The target was a Rieske domain-containing protein from Bradymonadales, possibly a single domain of it.

Target sequence: MAGPVVDAVRFVDVAGVDEVVEGEGKIVFVGARRLALFRDGEDVHCIENRCPHAGGFLGLGRVEGCQVRCPRHDWAFDFTTGDCLSDPRYDVRRYPVRVEGGRVLVGVAE

Starting nanobody, numbered sequentially along the chain: DVQLQESGGGLVQAGGSLRLSCAASGSLFSFLSTGWWRQAPGKEREFVARILRKGRIDLADSVKGRFTISIDSAENTLALQMNRLKPEDTAVYYCFARGDPRYWGQGTQVTVSS

Predicted complex (target, then binder):
């Protein structure tokens, strides 16, 4: 029980909300970490940028609805849940997002 | 933790129907998505159908028009209605619930004979 708190989250300002355009991803950085933002109406979602299959950049993938297809091998990921629809062993990590004052803030663990 | 239990599998002739159910120990609406994957012998698991928390439904192309997925909120069960079954639908069907991590049921066998 008395271990480090692995789910402590620090929110970092990464983009203006208007920079995240419906239908395409946006690659952002928290430190050296490359993450991908996607818009779903009024909501903004954040997932790992690196596709777990072969390392393609999900932020550059083709967006259809709530899914993005990795440009390397067209694997499908739902950016609202992190689900991999091509192989359930390879879900991607989601990051918490807040939109405050026209800014997108992404939560990362310390 | 969360336990999922499938039921409703069995043997059916091609063209027939089956209804699979998945009971959950926690509210199905607390998950990001719930749904079904299947695995035929010697093959990888493949996506079948899911419901997202907000109600969006995704179906694999191979089952569109034949399978319907739903949640019975009163019974807290996920259902997969499978119509016009084909031999290639033969597989173990696994219920899943996407929390963090993803939870799986034990699987239920569906066998479709000609």
């Amino acid at each position: 029980m008395a271990g480090p708190v692995v789910d402590a989250v620090r929110f970092v300002d990464v983009a203006g909300v208007d920079e995240v355009v419906e239908g395409e991803g946006k690659i952002v950085f928290v430190g050296a970490r490359r993450l991908a933002l996607f818009r779903d109406g009024e909501d903004v979602h954040c997932i790992e940028n690196r596709c777990p299959h072969a390392g393609g950049f999900l932020g550059l993938g083709r967006v259809e609805g709530c899914q993005v297809r990795c440009p390397r091998h067209d694997w499908a990921f739902d950016f609202t849940t992190g689900d991999c629809l091509s192989d359930p062993r390879y879900d991607v990590r989601r990051y918490p997002v807040r939109v405050e004052g026209g800014r997108v803030l992404v939560g990362v663990a310390e | 933790d969360v336990q999922l239990q499938e039921s409703g599998g069995g043997l059916v002739q091609a063209g027939g129907s089956l209804r699979l159910s998945c009971a959950a120990s926690g509210s199905l609406f607390s998950f990001l998505s719930t749904g079904w994957w299947r695995q035929a012998p010697g093959k990888e698991r493949e996506f079948v159908a899911r419901i997202l928390r907000k109600g969006r439904i995704d179906l694999a192309d191979s089952v569109k028009g034949r399978f319907t997925i739903s949640i019975d909120s009163a019974e807290n069960t996920l259902a997969l209605q499978m119509n016009r079954l084909k031999p290639e639908d033969t597989a173990v069907y696994y219920c899943f619930a996407r929390g963090d991590p993803r939870y799986w049921g034990q699987g239920t066998q569906v066998t479709v004979s000609s």

Every structure and binding outcome here came from computation rather than experiment.

In the first step, the L52N variant was predicted to bind less tightly than the starting design. Leu52, in the binder's CDR2, had only grazed the target's Asp78, Thr80 and Thr81, yet with asparagine there the complex could not be modelled reliably. Such light contacts did not explain the loss, and the starting design remained the current lead.

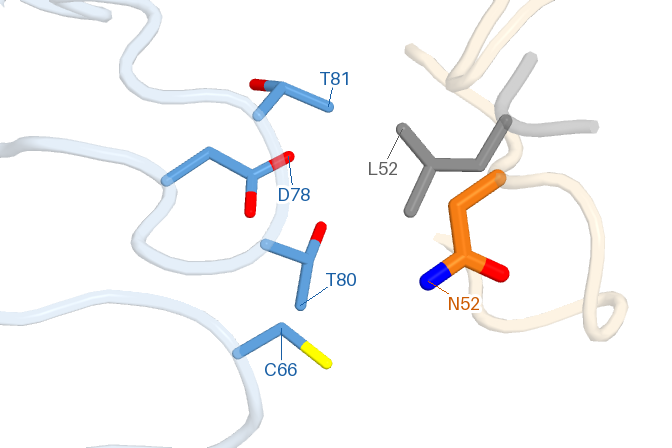
L52N beside target Cys66, Asp78, Thr80 and Thr81, with the old side chain gray, the new one orange and target residues blue. Here and below, any dashes link polar atoms that lie close in one sampled model; some don't hold up in repeat predictions, and the text doesn't count them.

With L32F, S33T and R102E together, predicted affinity stayed about where it was. In CDR1, Phe32 lay against target Thr81 and Arg94 as leucine had, and Thr33 preserved serine's hydrogen bond to target Asp83. In CDR3, Glu102 made no lasting contact, whereas arginine had formed salt bridges with target Asp83 and Asp91 and rested on Pro88. The binder also sat differently, so the tie said little about the original pose. None was kept.

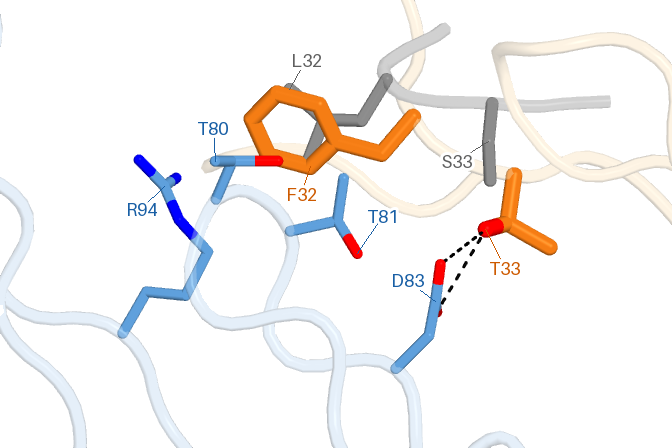
L32F and S33T with target Thr80, Thr81, Asp83 and Arg94.

The model suggested that combining L52N, D58L and R98K left affinity higher than before. In CDR2, Asp58 had faced a like charge on target Asp78; Leu58 packed against that residue, plausibly relieving repulsion. Asn52 brushed target Thr80 and Thr81. In CDR3, Lys98 retained arginine's salt bridges to target Asp83 and Asp91 but not its hydrogen bond to the Thr81 backbone. The binder's Arg56 gained a bridge to target Asp40, while its Arg50 lost one to Asp83. All three replacements entered the current lead, with no single one proven responsible.

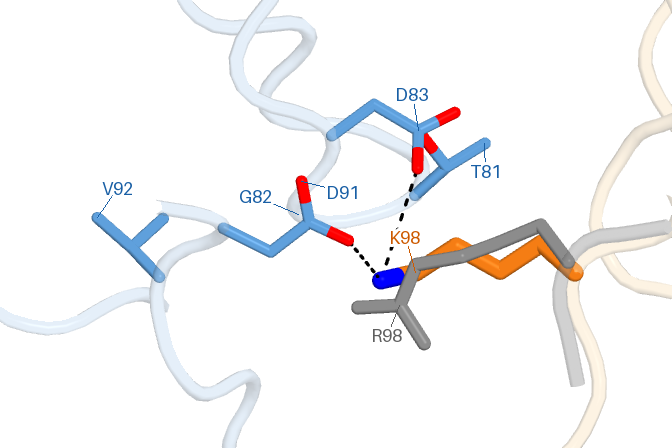
R98K with target Thr81, Gly82, Asp83, Asp91 and Val92.

Checked in silico, R102Y looked like a large downgrade, and no dependable pose emerged. Tyrosine could in principle have covered target Pro88, but it lacked the charge with which arginine paired with Asp83 and Asp91. This pose probably relied on those salt bridges, and Arg102 stayed.

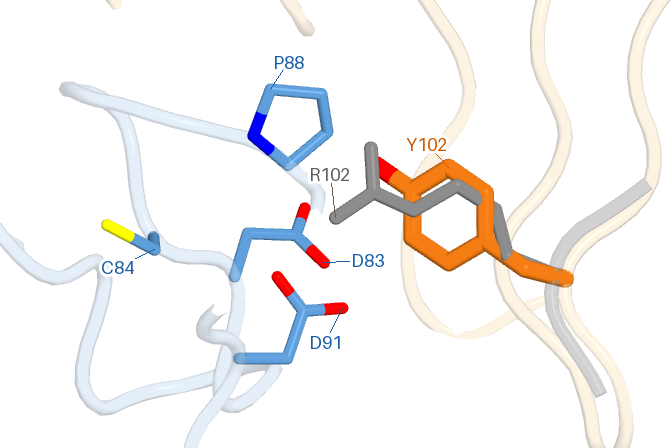
R102Y with target Asp83, Cys84, Pro88 and Asp91.

Modelled binding with L32Y, S33P and R102K worsened sharply, and the binder's placement became uncertain. Proline lacked the hydroxyl that Ser33 offered target Asp83, tyrosine added bulk beside target Thr81 and Arg94, and lysine kept the charge of Arg102 without its broad guanidinium group. Any of these could have contributed, and all were dropped.

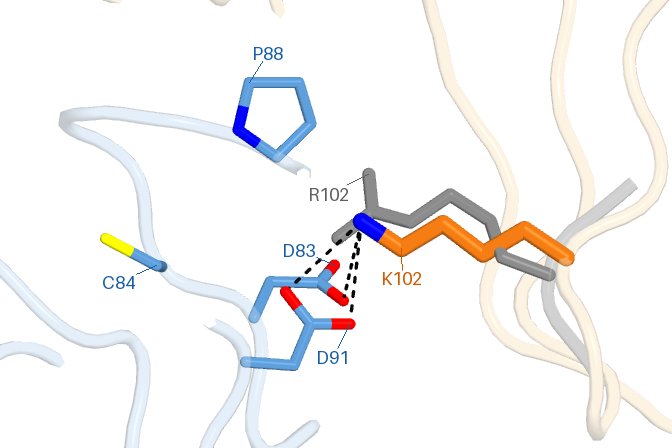
R102K with target Asp83, Cys84, Pro88 and Asp91.

Predicted affinity after the reversion K98R was essentially unchanged. Both side chains packed against target Asp83 and bridged to Asp83 and Asp91, so either cation seemed to serve. The earlier three-way gain therefore probably owed little to R98K. The current lead kept lysine.

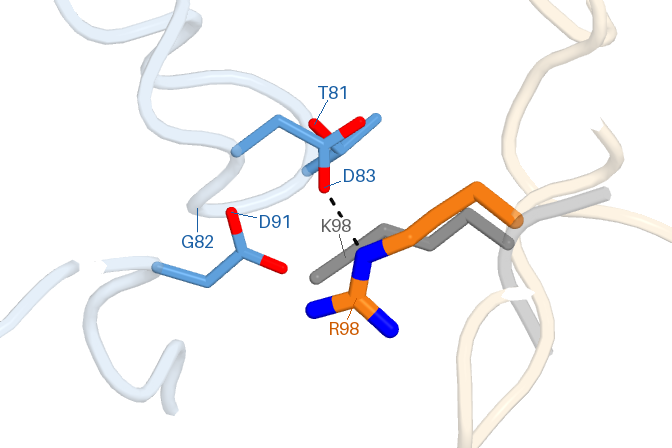
K98R with target Thr81, Gly82, Asp83 and Asp91.

The L58F variant was computed to bind less tightly than the current lead. The aromatic ring lay against target Gln67 and Leu85 and gave up leucine's contact with Asp78. The smaller, branched side chain apparently fitted this spot better, and it was retained.

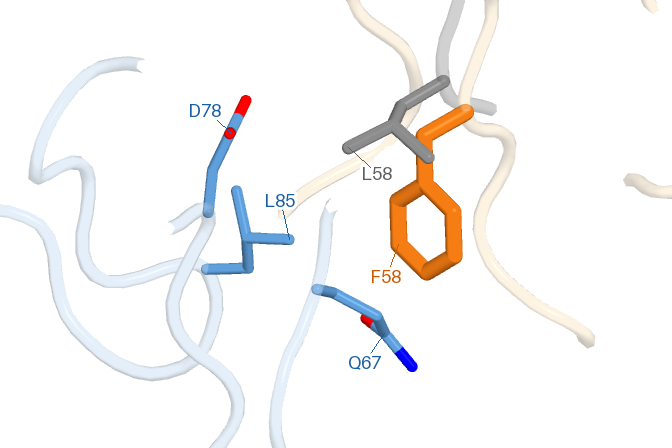
L58F with target Gln67, Asp78 and Leu85.

With L32Y, R50A and K98Y, expected affinity fell steeply, and no trustworthy complex was found. The set removed two positive charges: Arg50 in CDR2 had paired with target Asp78, and Lys98 with Asp83 and Asp91. Losing both against an acidic surface was a likely cause, although Tyr32, replacing the leucine beside target Thr81 and Arg94, could not be excluded. The set was discarded.

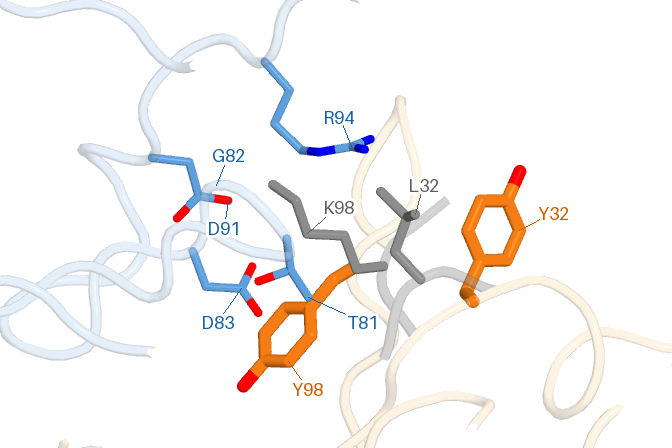
K98Y and L32Y, laid onto the earlier design's pose, with target Thr81, Gly82, Asp83, Asp91 and Arg94.

The model put affinity higher with L32P. Proline gave up leucine's packing against target Arg94 and only skimmed Thr81, but the binder's Ser33 now settled against Thr81 and its Leu58 reached target Leu85. Proline restricts the backbone and may have shaped CDR1 to the neighboring serine's advantage. The variant became the current lead.

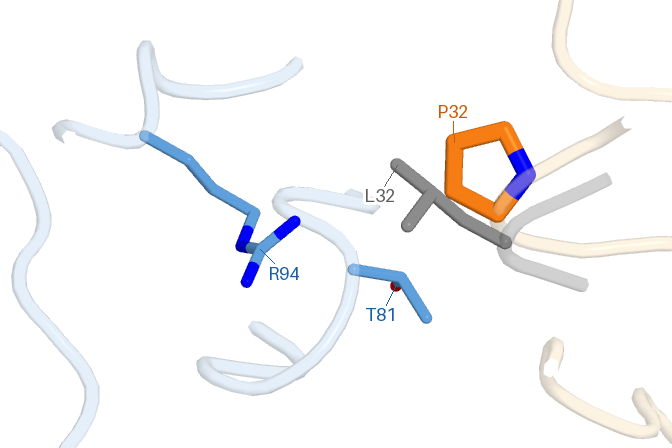
L32P with target Thr81 and Arg94.

In silico, R50K looked like an upgrade. Arginine had bridged to target Asp78 and hydrogen-bonded to Thr80. Lysine bridged to both Asp78 and Asp83, hydrogen-bonded to Thr81, and packed against both aspartates and Leu85. Its compact charged tip seemed better suited to the space between the two acids. The binder's Leu58 meanwhile traded target Leu85 for Cys66 and Gln67. Lys50 was carried forward.

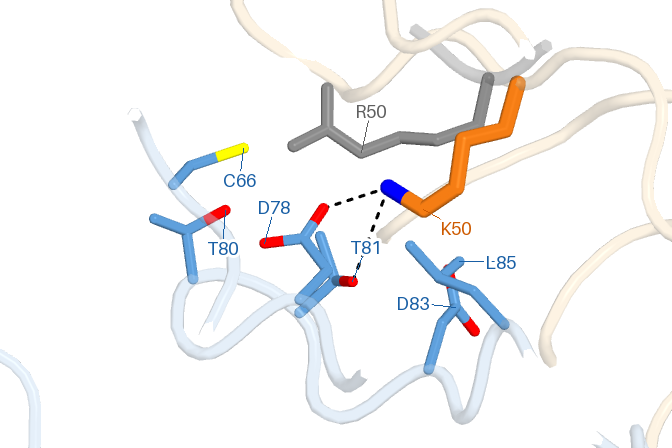
R50K with target Cys66, Asp78, Thr80, Thr81, Asp83 and Leu85.

Predicted binding with R102G worsened greatly, leaving no credible pose. Glycine removed the side chain that bridged to target Asp83 and Asp91. As with tyrosine, the result suggested that this binding mode needed that arginine, which remained in place.

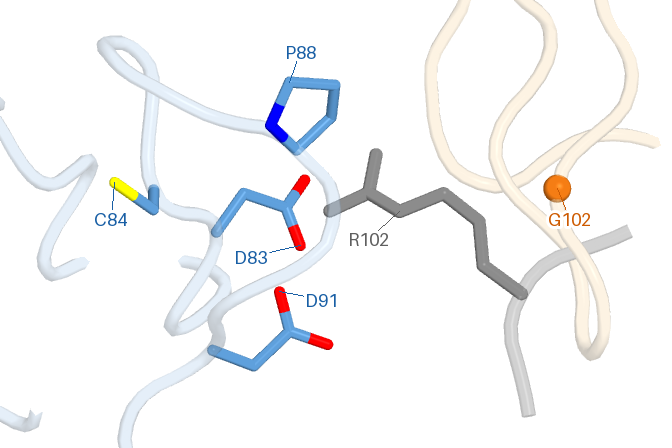
R102G with target Asp83, Cys84, Pro88 and Asp91.

Computed affinity after P101E improved. Neither proline nor glutamate at this CDR3 position touched the target consistently, so the effect was presumably indirect, perhaps through loop shape. The binder's Arg102 came to rest on target Pro88, and its Lys98 gained a hydrogen bond to the backbone of target Thr81 while exchanging its Asp91 salt bridge for packing. Glu101 joined the current lead.

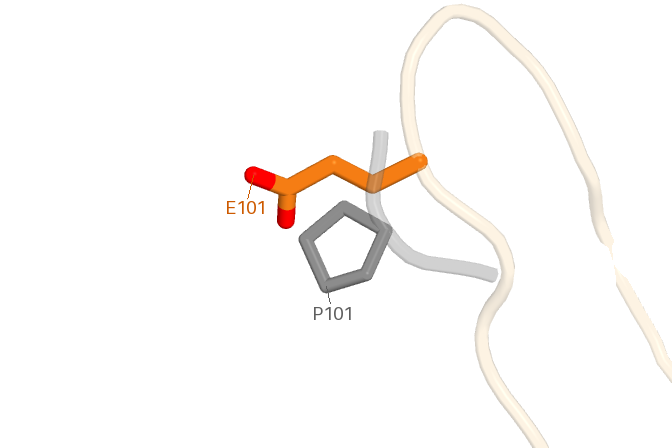
P101E, with no target residue near enough to be drawn.

The variant combining P32L, T34V and K50R was predicted to bind far less tightly than the current lead. Leu32 returned to target Arg94, and position 34 in CDR1 made no steady contact with either side chain. Arg50 kept the bridge to target Asp78 but lost lysine's contacts with Thr81 and Asp83. Undoing two earlier gains plausibly accounted for the decline, leaving valine's own effect unknown. None was adopted.

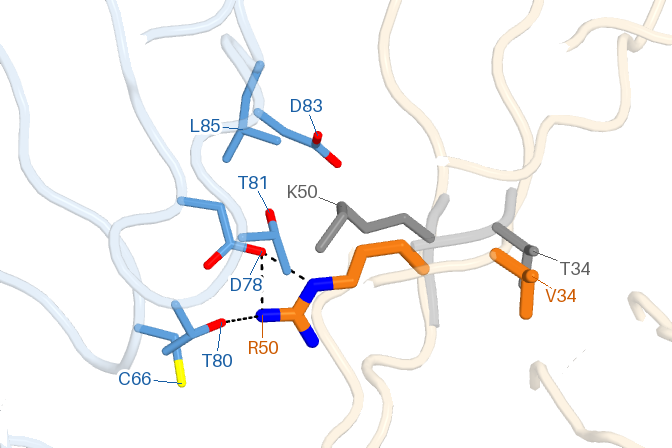
K50R and T34V with target Cys66, Asp78, Thr80, Thr81, Asp83 and Leu85.

With S30G, modelled affinity stayed roughly level. Neither residue at this CDR1 position engaged the target steadily, so removing the side chain apparently cost little. Serine was kept.

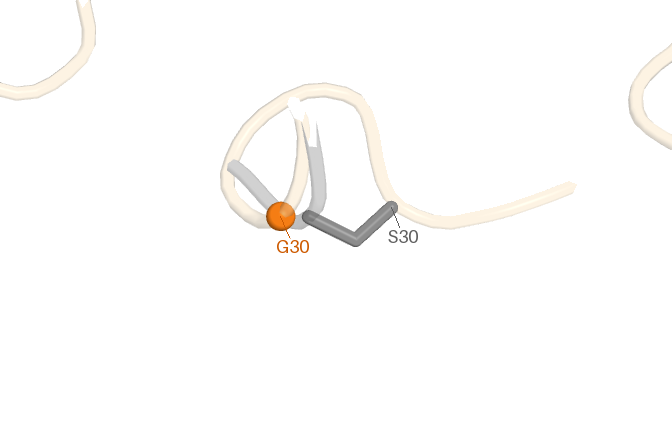
S30G, with no target residue near enough to be drawn.

The model suggested that N52V left affinity lower than before. Valine packed against target Thr81, where asparagine had only brushed Thr80 and Thr81, but the binder's Leu58 lost contact with target Asp78. A simple preference for polarity seemed unlikely, since asparagine had fared worse than leucine in the starting design. The position probably depended on its neighbors, and Asn52 stayed.

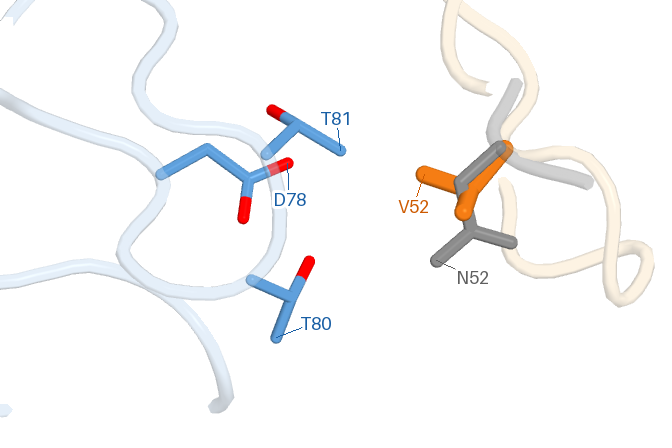
N52V with target Asp78, Thr80 and Thr81.

Checked computationally, K98N looked like a major downgrade. Asparagine hydrogen-bonded to target Asp83 and Asp91, but lost lysine's salt bridge to Asp83, its packing and its bond to the Thr81 backbone. A short neutral amide seemed a poor substitute for a long cation here, and the replacement was rejected.

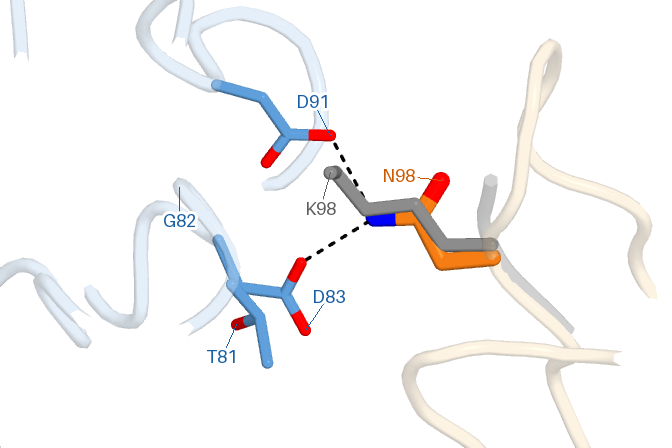
K98N with target Thr81, Gly82, Asp83 and Asp91.

The best design overall carried L32P, R50K, L52N, D58L, R98K and P101E. It had a confidently modelled interface and was predicted to bind far better than the start.

Final sequence: DVQLQESGGGLVQAGGSLRLSCAASGSLFSFPSTGWWRQAPGKEREFVAKINRKGRILLADSVKGRFTISIDSAENTLALQMNRLKPEDTAVYYCFAKGDERYWGQGTQVTVSS

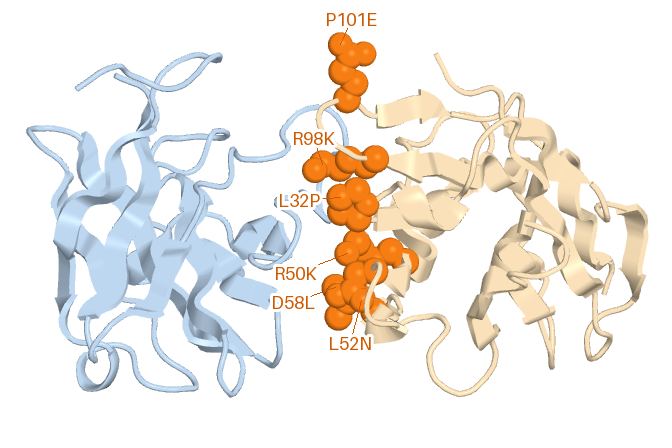
The final complex, with the target pale blue, the binder pale orange and side chains differing from the start as orange spheres.

The predictions favored a binder that met the target's Asp78, Asp83 and Asp91 with long, positively charged side chains: lysine at position 50, lysine or arginine at 98, and arginine at 102. The binder's Ser33 added a hydrogen bond to target Asp83, and its Lys54 and Arg56 paired with target Asp43 and Asp40, although those two positions were never varied.

Nonpolar packing completed the modelled interface. The binder's framework residues Trp37, Phe47 and Trp104, also unvaried, covered the target loop from Leu85 to Pro88, while leucine at 58 lay against target Cys66 and Asp78. Proline at 32 and glutamate at 101 were favored despite little or no direct contact. In this pose, the predictions argued against neutral residues at 98 or 102, phenylalanine at 58 and valine at 52, and less directly against an acidic side chain facing target Asp78.